Engineer: The starting design is a nanobody against a thioredoxin domain-containing protein from a viral metagenome. How does it sit?

Target: MYQRIYIIQMETKTIVTEFESRHQFLDFLKSNPGFVVVKLGAEWCGPCKKIHNEVNDFFSRCPENVICCDIDVDDSFDLYAFLKSKKMVTGIPVIMVWKQGSVEYIPDYSYVGADKEGLANFVNMMLNIFGK

Starting nanobody: QVQLQESGGGLVQAGGSLRLSCAASGTPVSKISMGWYRQAPGKQREWVAGISKRGRPLYADFVKGRFTISRDNAKNTVFLQMNSLKPEDTAVYYCNRFAADLDNPDSPWGKGTQVTVSS

Computed backbone of the complex, before any changes:
Amino acid sequence: MYQRIYIIQMETKTIVTEFESRHQFLDFLKSNPGFVVVKLGAEWCGPCKKIHNEVNDFFSRCPENVICCDIDVDDSFDLYAFLKSKKMVTGIPVIMVWKQGSVEYIPDYSYVGADKEGLANFVNMMLNIFGK
Amino acid sequence: QVQLQESGGGLVQAGGSLRLSCAASGTPVSKISMGWYRQAPGKQREWVAGISKRGRPLYADFVKGRFTISRDNAKNTVFLQMNSLKPEDTAVYYCNRFAADLDNPDSPWGKGTQVTVSS
Repeated sequence: MYQRIYIIQMETKTIVTEFESRHQFLDFLKSNPGFVVVKLGAEWCGPCKKIHNEVNDFFSRCPENVICCDIDVDDSFDLYAFLKSKKMVTGIPVIMVWKQGSVEYIPDYSYVGADKEGLANFVNMMLNIFGK
Repeated sequence: QVQLQESGGGLVQAGGSLRLSCAASGTPVSKISMGWYRQAPGKQREWVAGISKRGRPLYADFVKGRFTISRDNAKNTVFLQMNSLKPEDTAVYYCNRFAADLDNPDSPWGKGTQVTVSS
């Protein structure tokens, strides 16, 4: 069985950029080494562009046991439709976090929106949790 | 700048059919995921159907095979074929990007097209 995980390299951090299906994502959660962080956005999304640098900085500061996913909802259509149908998301941008052992669609933490102060607070909380 | 124009609504009797059209400009519909939404009086706007940029359709559970979303990339137009219409399908129907945030002012919405289903 072949499954494709799309990645890019950002400095020394490997970033997952696409899931082909909701099932591929849920299977991916089973191999979580600590945390899986998913940012849902789109290239046409103004609020997503507003926080682009802050999210990239966050990803670059995540330790090795944190998998960072920068997901375009137009590429990962099935995953986004699934999460929307389960009322886990209402729009973009959103950052969602699953901790190791969380293998269902409900995230353990989330941040919705593009307010930079709120995002900074969320990022600081998450980095503290990641760093222990 | 994205502009969306819905058309094709009207008054039909229960069991009837309508075909809605969404003419888009400012972005190719072939490069984004598109959706149909509806809003009945006093209710929140709800998702009805979506079509991926690769043409894969997805439907809300209440559709149950009655509606079909499709796309004509050459005309930059998205369609919703509505069959076996019920009075509860009465609403204003809108198209937009599938990931549109319903409360986000940066999300372009058209005026919609009224569908009224009488019993």

Analyst: Numbering each chain sequentially, the nanobody's S33 in CDR1 hydrogen-bonds to target D74, and K53 in CDR2 forms a salt bridge with target D75. Its S33, S52, L58 and F98 surround the target's helical F77, while R97 and A99 in CDR3 meet target W44. All structures and binding effects here are computed, not measured, and may be mistaken.

Engineer: So if I introduce G50L+F98Y, does predicted binding go down?

Analyst: Yes, it drops, and no reliable pose emerges. G50 in CDR2 grazes target F77, and F98 lies against target F77, Y80 and A81. Added bulk at either position could crowd that helix.

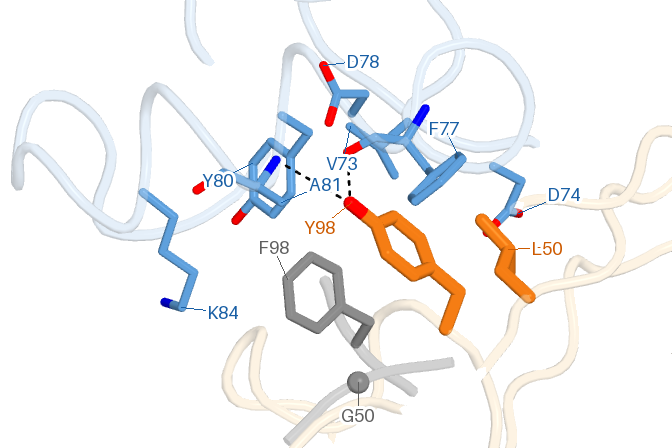
G50L+F98Y near target F77, Y80 and A81, with old side chains gray, new ones orange and target residues blue. Dashes in these pictures mark polar contacts in a single prediction; the text counts only contacts that most of the models share.

Engineer: What is the expected affinity change for S33F?

Analyst: A decrease, with an uncertain pose. Phenylalanine lacks serine's hydroxyl for bonding to target D74 and may be too large beside target F77.

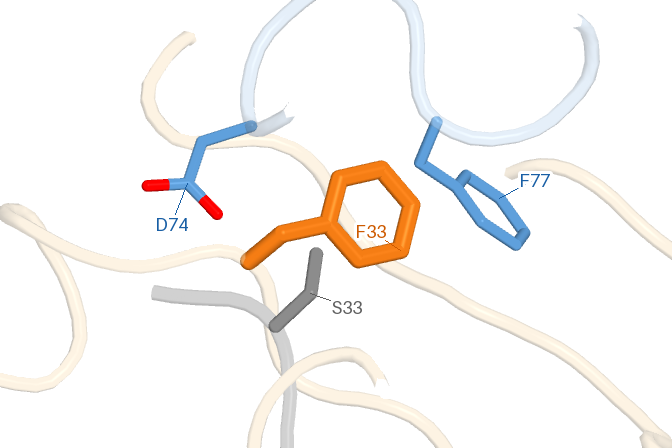
S33F beside target D74 and F77.

Engineer: Does S52D+D101A weaken or strengthen predicted binding?

Analyst: It strengthens it, making this the current lead. D52 keeps serine's contact with target F77. In CDR3, D101 only brushes target T90, whereas A101 meets target P47, and neighbors A100 and L102 gain backbone hydrogen bonds to target I92. Removing the charge may let the loop settle, though the two mutations share the credit.

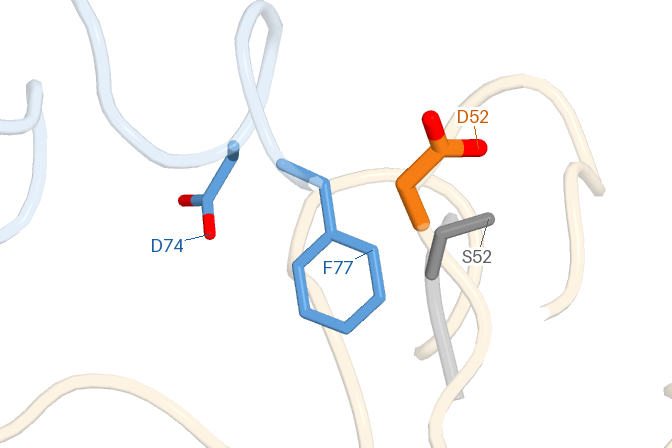
S52D beside target D74 and F77.

Engineer: Determine whether predicted binding rises after K53Y.

Analyst: No, it falls, and the placement becomes doubtful. In the current lead, K53 pairs with target D72 and D75, salt bridges that neutral tyrosine cannot make.

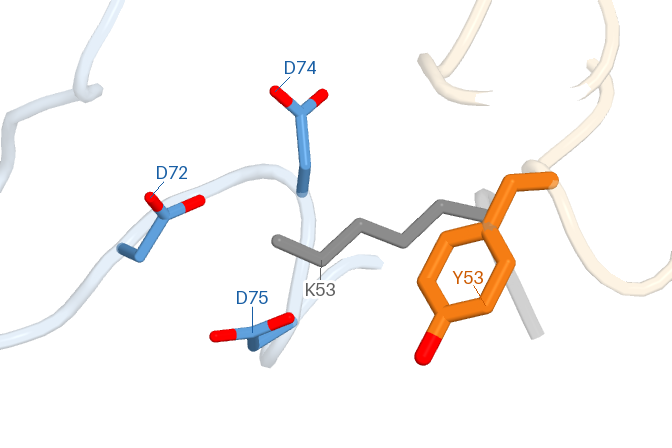
K53Y near target D72, D74 and D75.

Engineer: If I introduce A100Y+L102Y, does modelled binding go down?

Analyst: No, it goes up, and this becomes the current lead. Both positions keep their backbone bonds to target I92. Y100 adds contact with target G91, while Y102 retains leucine's contacts and hydrogen-bonds to target T90 and the G91 backbone. A101 shifts from target P47 to W44 and C45. Tyrosine plausibly suits this loop by offering both a broad ring and a polar tip.

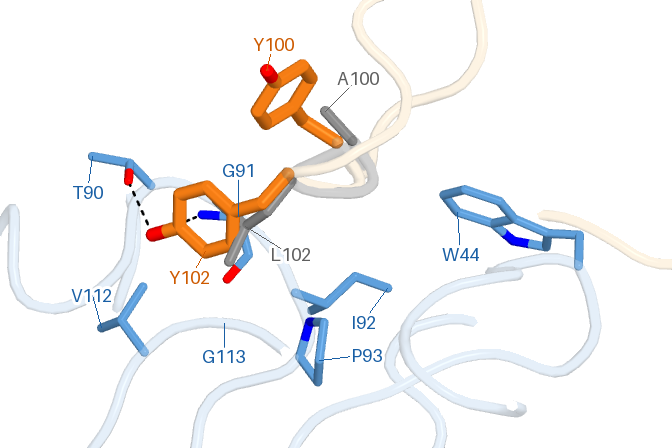
A100Y+L102Y around target T90, G91, I92 and V112.

Engineer: What is the expected affinity change for K53R+L58N?

Analyst: A decrease. R53 adds salt bridges to target E43 and D72, and N58 in CDR2 keeps contact with target F77 while hydrogen-bonding to target D78. These gains don't explain the loss, though burying polar groups carries a cost.

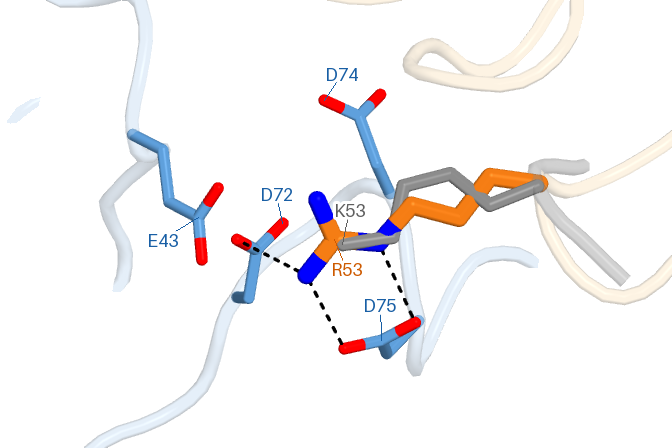
K53R among target E43, D72, D74 and D75.

Engineer: Does G50D weaken or strengthen predicted binding?

Analyst: It weakens it greatly, leaving no dependable pose. Aspartate brings bulk and charge near target F77. Together with the earlier leucine, this suggests little room at position 50.

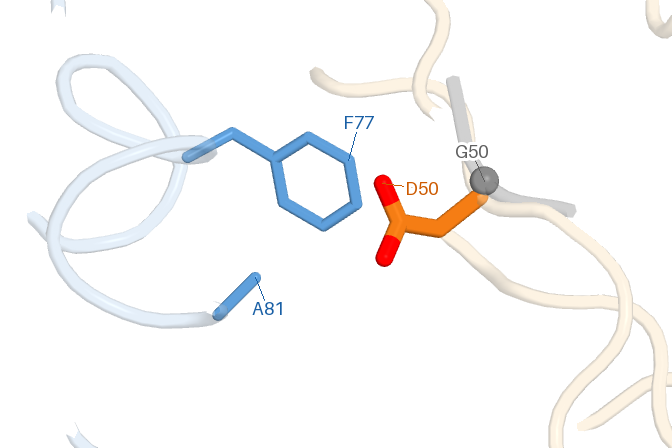
G50D laid onto the earlier design's pose, near target F77 and A81.

Engineer: Determine whether predicted binding rises after L58I+F98A.

Analyst: No, it stays about flat, so the current lead stands. A98 keeps target F77 but gives up Y80, A81 and K84. Meanwhile I58 adds contact with target D78, and the nanobody's Y100 gains a backbone hydrogen bond to target Y80, perhaps compensating.

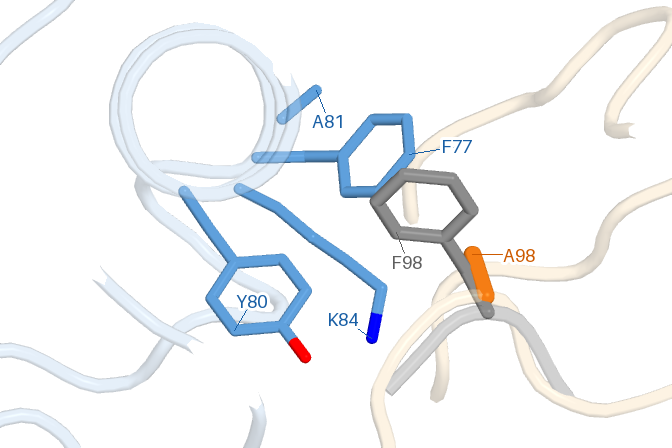
F98A facing target F77, Y80, A81 and K84.

Engineer: If I introduce Y102F+D103V, does computed binding go down?

Analyst: Yes, sharply, and the pose is unreliable. Phenylalanine removes the hydroxyl available to bond with the target's T90–G91 loop. D103 has only marginal contact with target P47, but valine could also disturb CDR3.

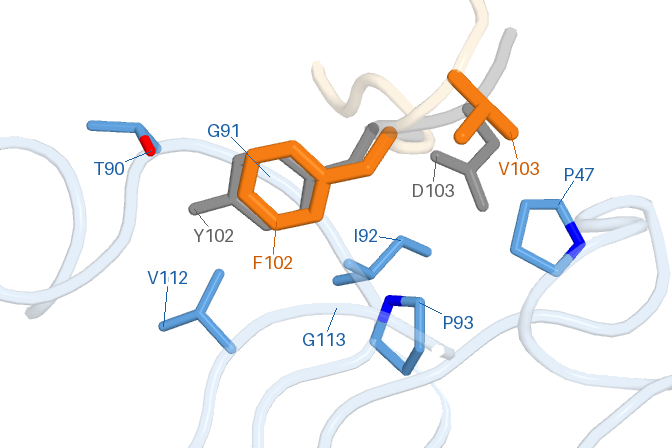
Y102F+D103V near target P47, T90, G91 and I92.

Engineer: What is the expected affinity change for I51Y?

Analyst: A decrease. Either residue at this CDR2 position hardly reaches target F77, and the nanobody's K53 even gains a backbone bond to target D74. The contacts leave the drop unexplained.

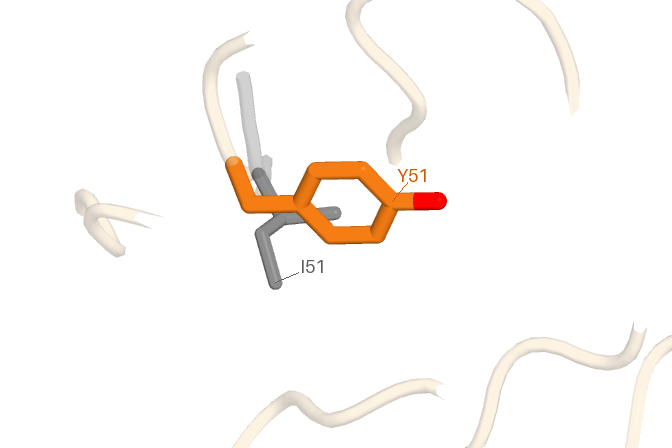
I51Y, with no target residue close enough to draw.

Engineer: Does F98L+Y100T weaken or strengthen modelled binding?

Analyst: It weakens it substantially. L98 keeps its backbone bond to target K84 but no longer nestles against that residue. T100 keeps its bond to target I92 but loses G91. Shedding both rings may leave CDR3 fitting loosely.

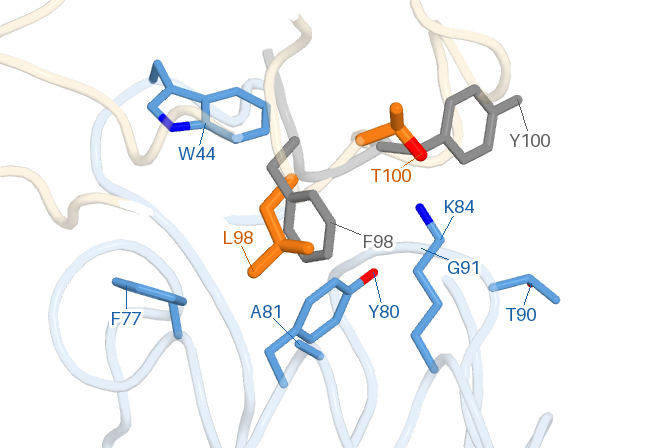
F98L+Y100T near target F77, Y80, K84 and G91.

Engineer: Determine whether predicted binding rises after D52G.

Analyst: Yes, it rises, giving a new current lead. Glycine has less contact with target F77, but the nanobody's R54 gains a salt bridge to target D75 and its R56 reaches target D78. Removing a side chain and a negative charge probably helps CDR2 approach this acidic patch.

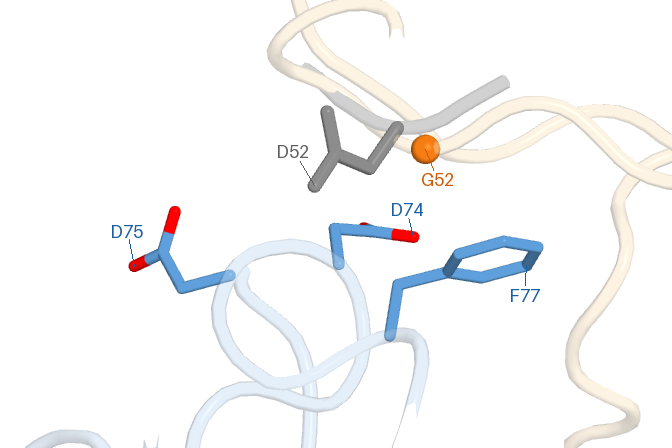
D52G near target D74, D75 and F77.

Engineer: If I introduce R54K+P57T, does predicted binding go down?

Analyst: No, it goes up, and the current lead takes both mutations. K54 keeps arginine's salt bridge to target E18 but loses the one to D75. Position 57 makes no lasting contact either way, while the nanobody's R56 gains target F77. Replacing proline might relax CDR2, but neither mutation is isolated.

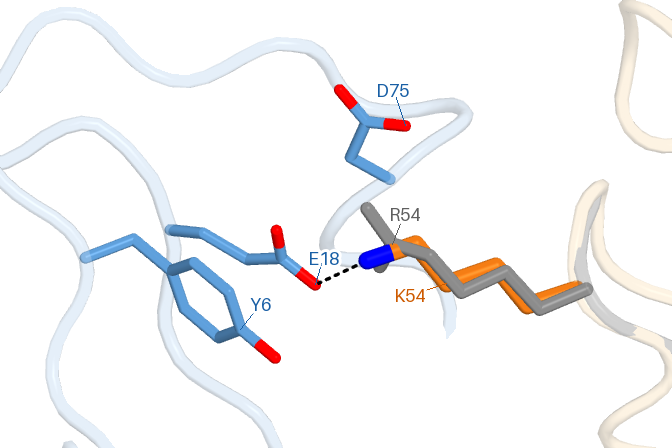
R54K near target Y6, E18 and D75.

Engineer: What is the expected affinity change for S33T+Y102H?

Analyst: A large decrease. T33 preserves serine's contacts, and H102 keeps the bonds to target G91 and I92 but loses T90. The nanobody's I32, Y100 and N104 also lose contacts, so either mutation may unsettle the wider fit.

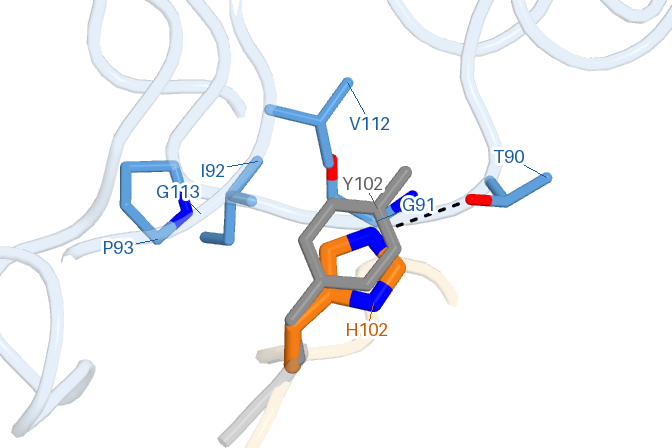
Y102H beside target T90, G91, I92 and V112.

Engineer: Does G52S+F98L weaken or strengthen predicted binding?

Analyst: It weakens it markedly. S52 rests against target F77, but the nanobody's R56 loses its salt bridge to target D78, and L98 loses close contact with target Y80, A81 and K84. Both mutations may loosen the hold on this helix.

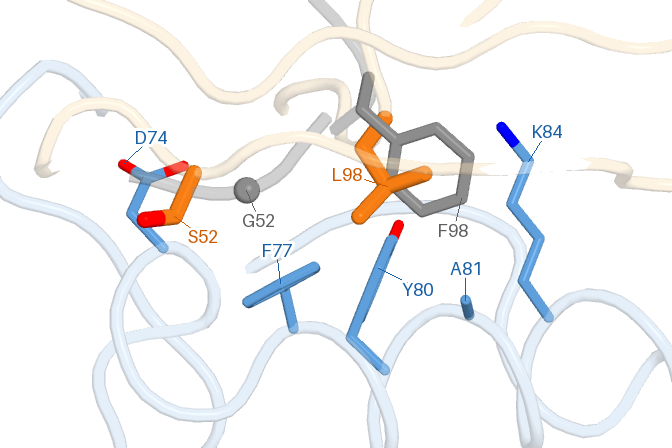
G52S+F98L around target D74, F77, Y80 and K84.

Engineer: Determine whether computed binding rises after T57S+D103T.

Analyst: No, it falls. Position 57 still has no stable contact, and position 103 still only skims target P47, so the contacts offer no explanation.

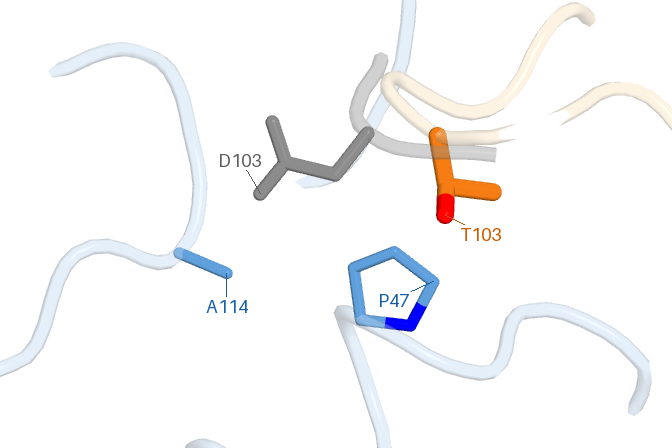
D103T near target P47 and A114.

Engineer: If I introduce Y100M, does predicted binding go down?

Analyst: Yes, it drops. Methionine keeps the backbone bond to target I92 but loses G91, and the nanobody's A99 and A101 both lose target W44, despite a few gains elsewhere. The ring seems to help seat this stretch of CDR3.

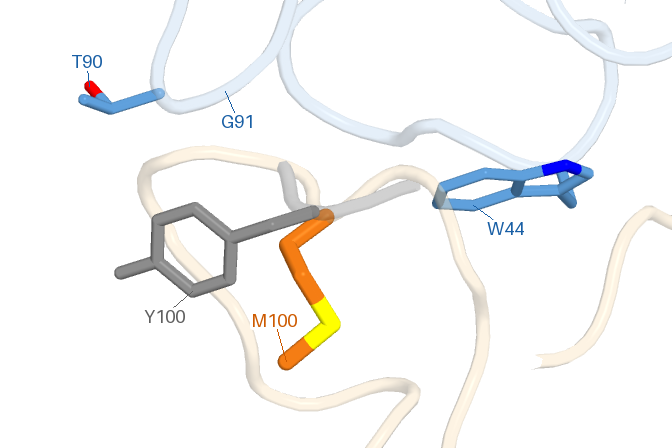
Y100M near target W44, T90 and G91.

Engineer: Which design comes out best overall?

Analyst: The one carrying S52G+R54K+P57T+A100Y+D101A+L102Y. Its predicted binding is far better than the starting design's, with a confidently modelled interface.

Final nanobody: QVQLQESGGGLVQAGGSLRLSCAASGTPVSKISMGWYRQAPGKQREWVAGIGKKGRTLYADFVKGRFTISRDNAKNTVFLQMNSLKPEDTAVYYCNRFAYAYDNPDSPWGKGTQVTVSS

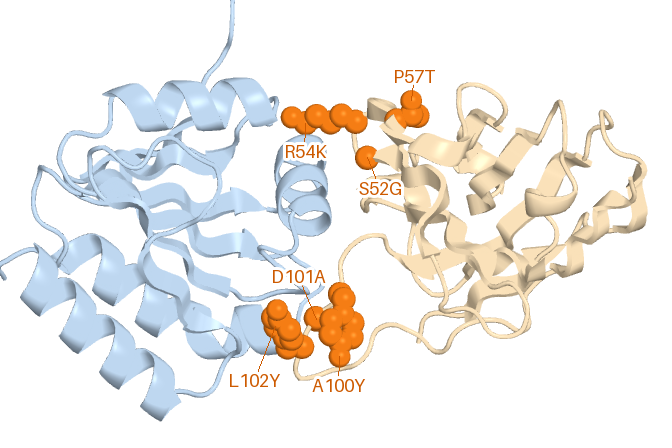
The final complex, with target pale blue, nanobody pale orange and side chains that differ from the start as orange spheres.

Engineer: What does this target want from a binder?

Analyst: The predictions favor covering two areas. Along the target's G91–I92 loop, they favor backbone hydrogen bonds from nanobody positions 100 and 102, with tyrosine at both, and a small, neutral A101 against target W44 and C45.

Around target F77 and its acidic neighbors, they favor serine at nanobody position 33 to bond with target D74, glycine at 50 and 52, and positive K53, K54 and R56 facing target D75, E18 and D78. The nanobody's L58 and F98 supply nonpolar cover for target F77, although alanine at 98 is tolerated alongside L58I.

They disfavor bulk at nanobody positions 33, 50 and 51, tyrosine in place of K53, and replacing either new CDR3 tyrosine. Designs with leucine at 98 or a replacement for D103 also fare worse, though always with a second mutation that could be responsible.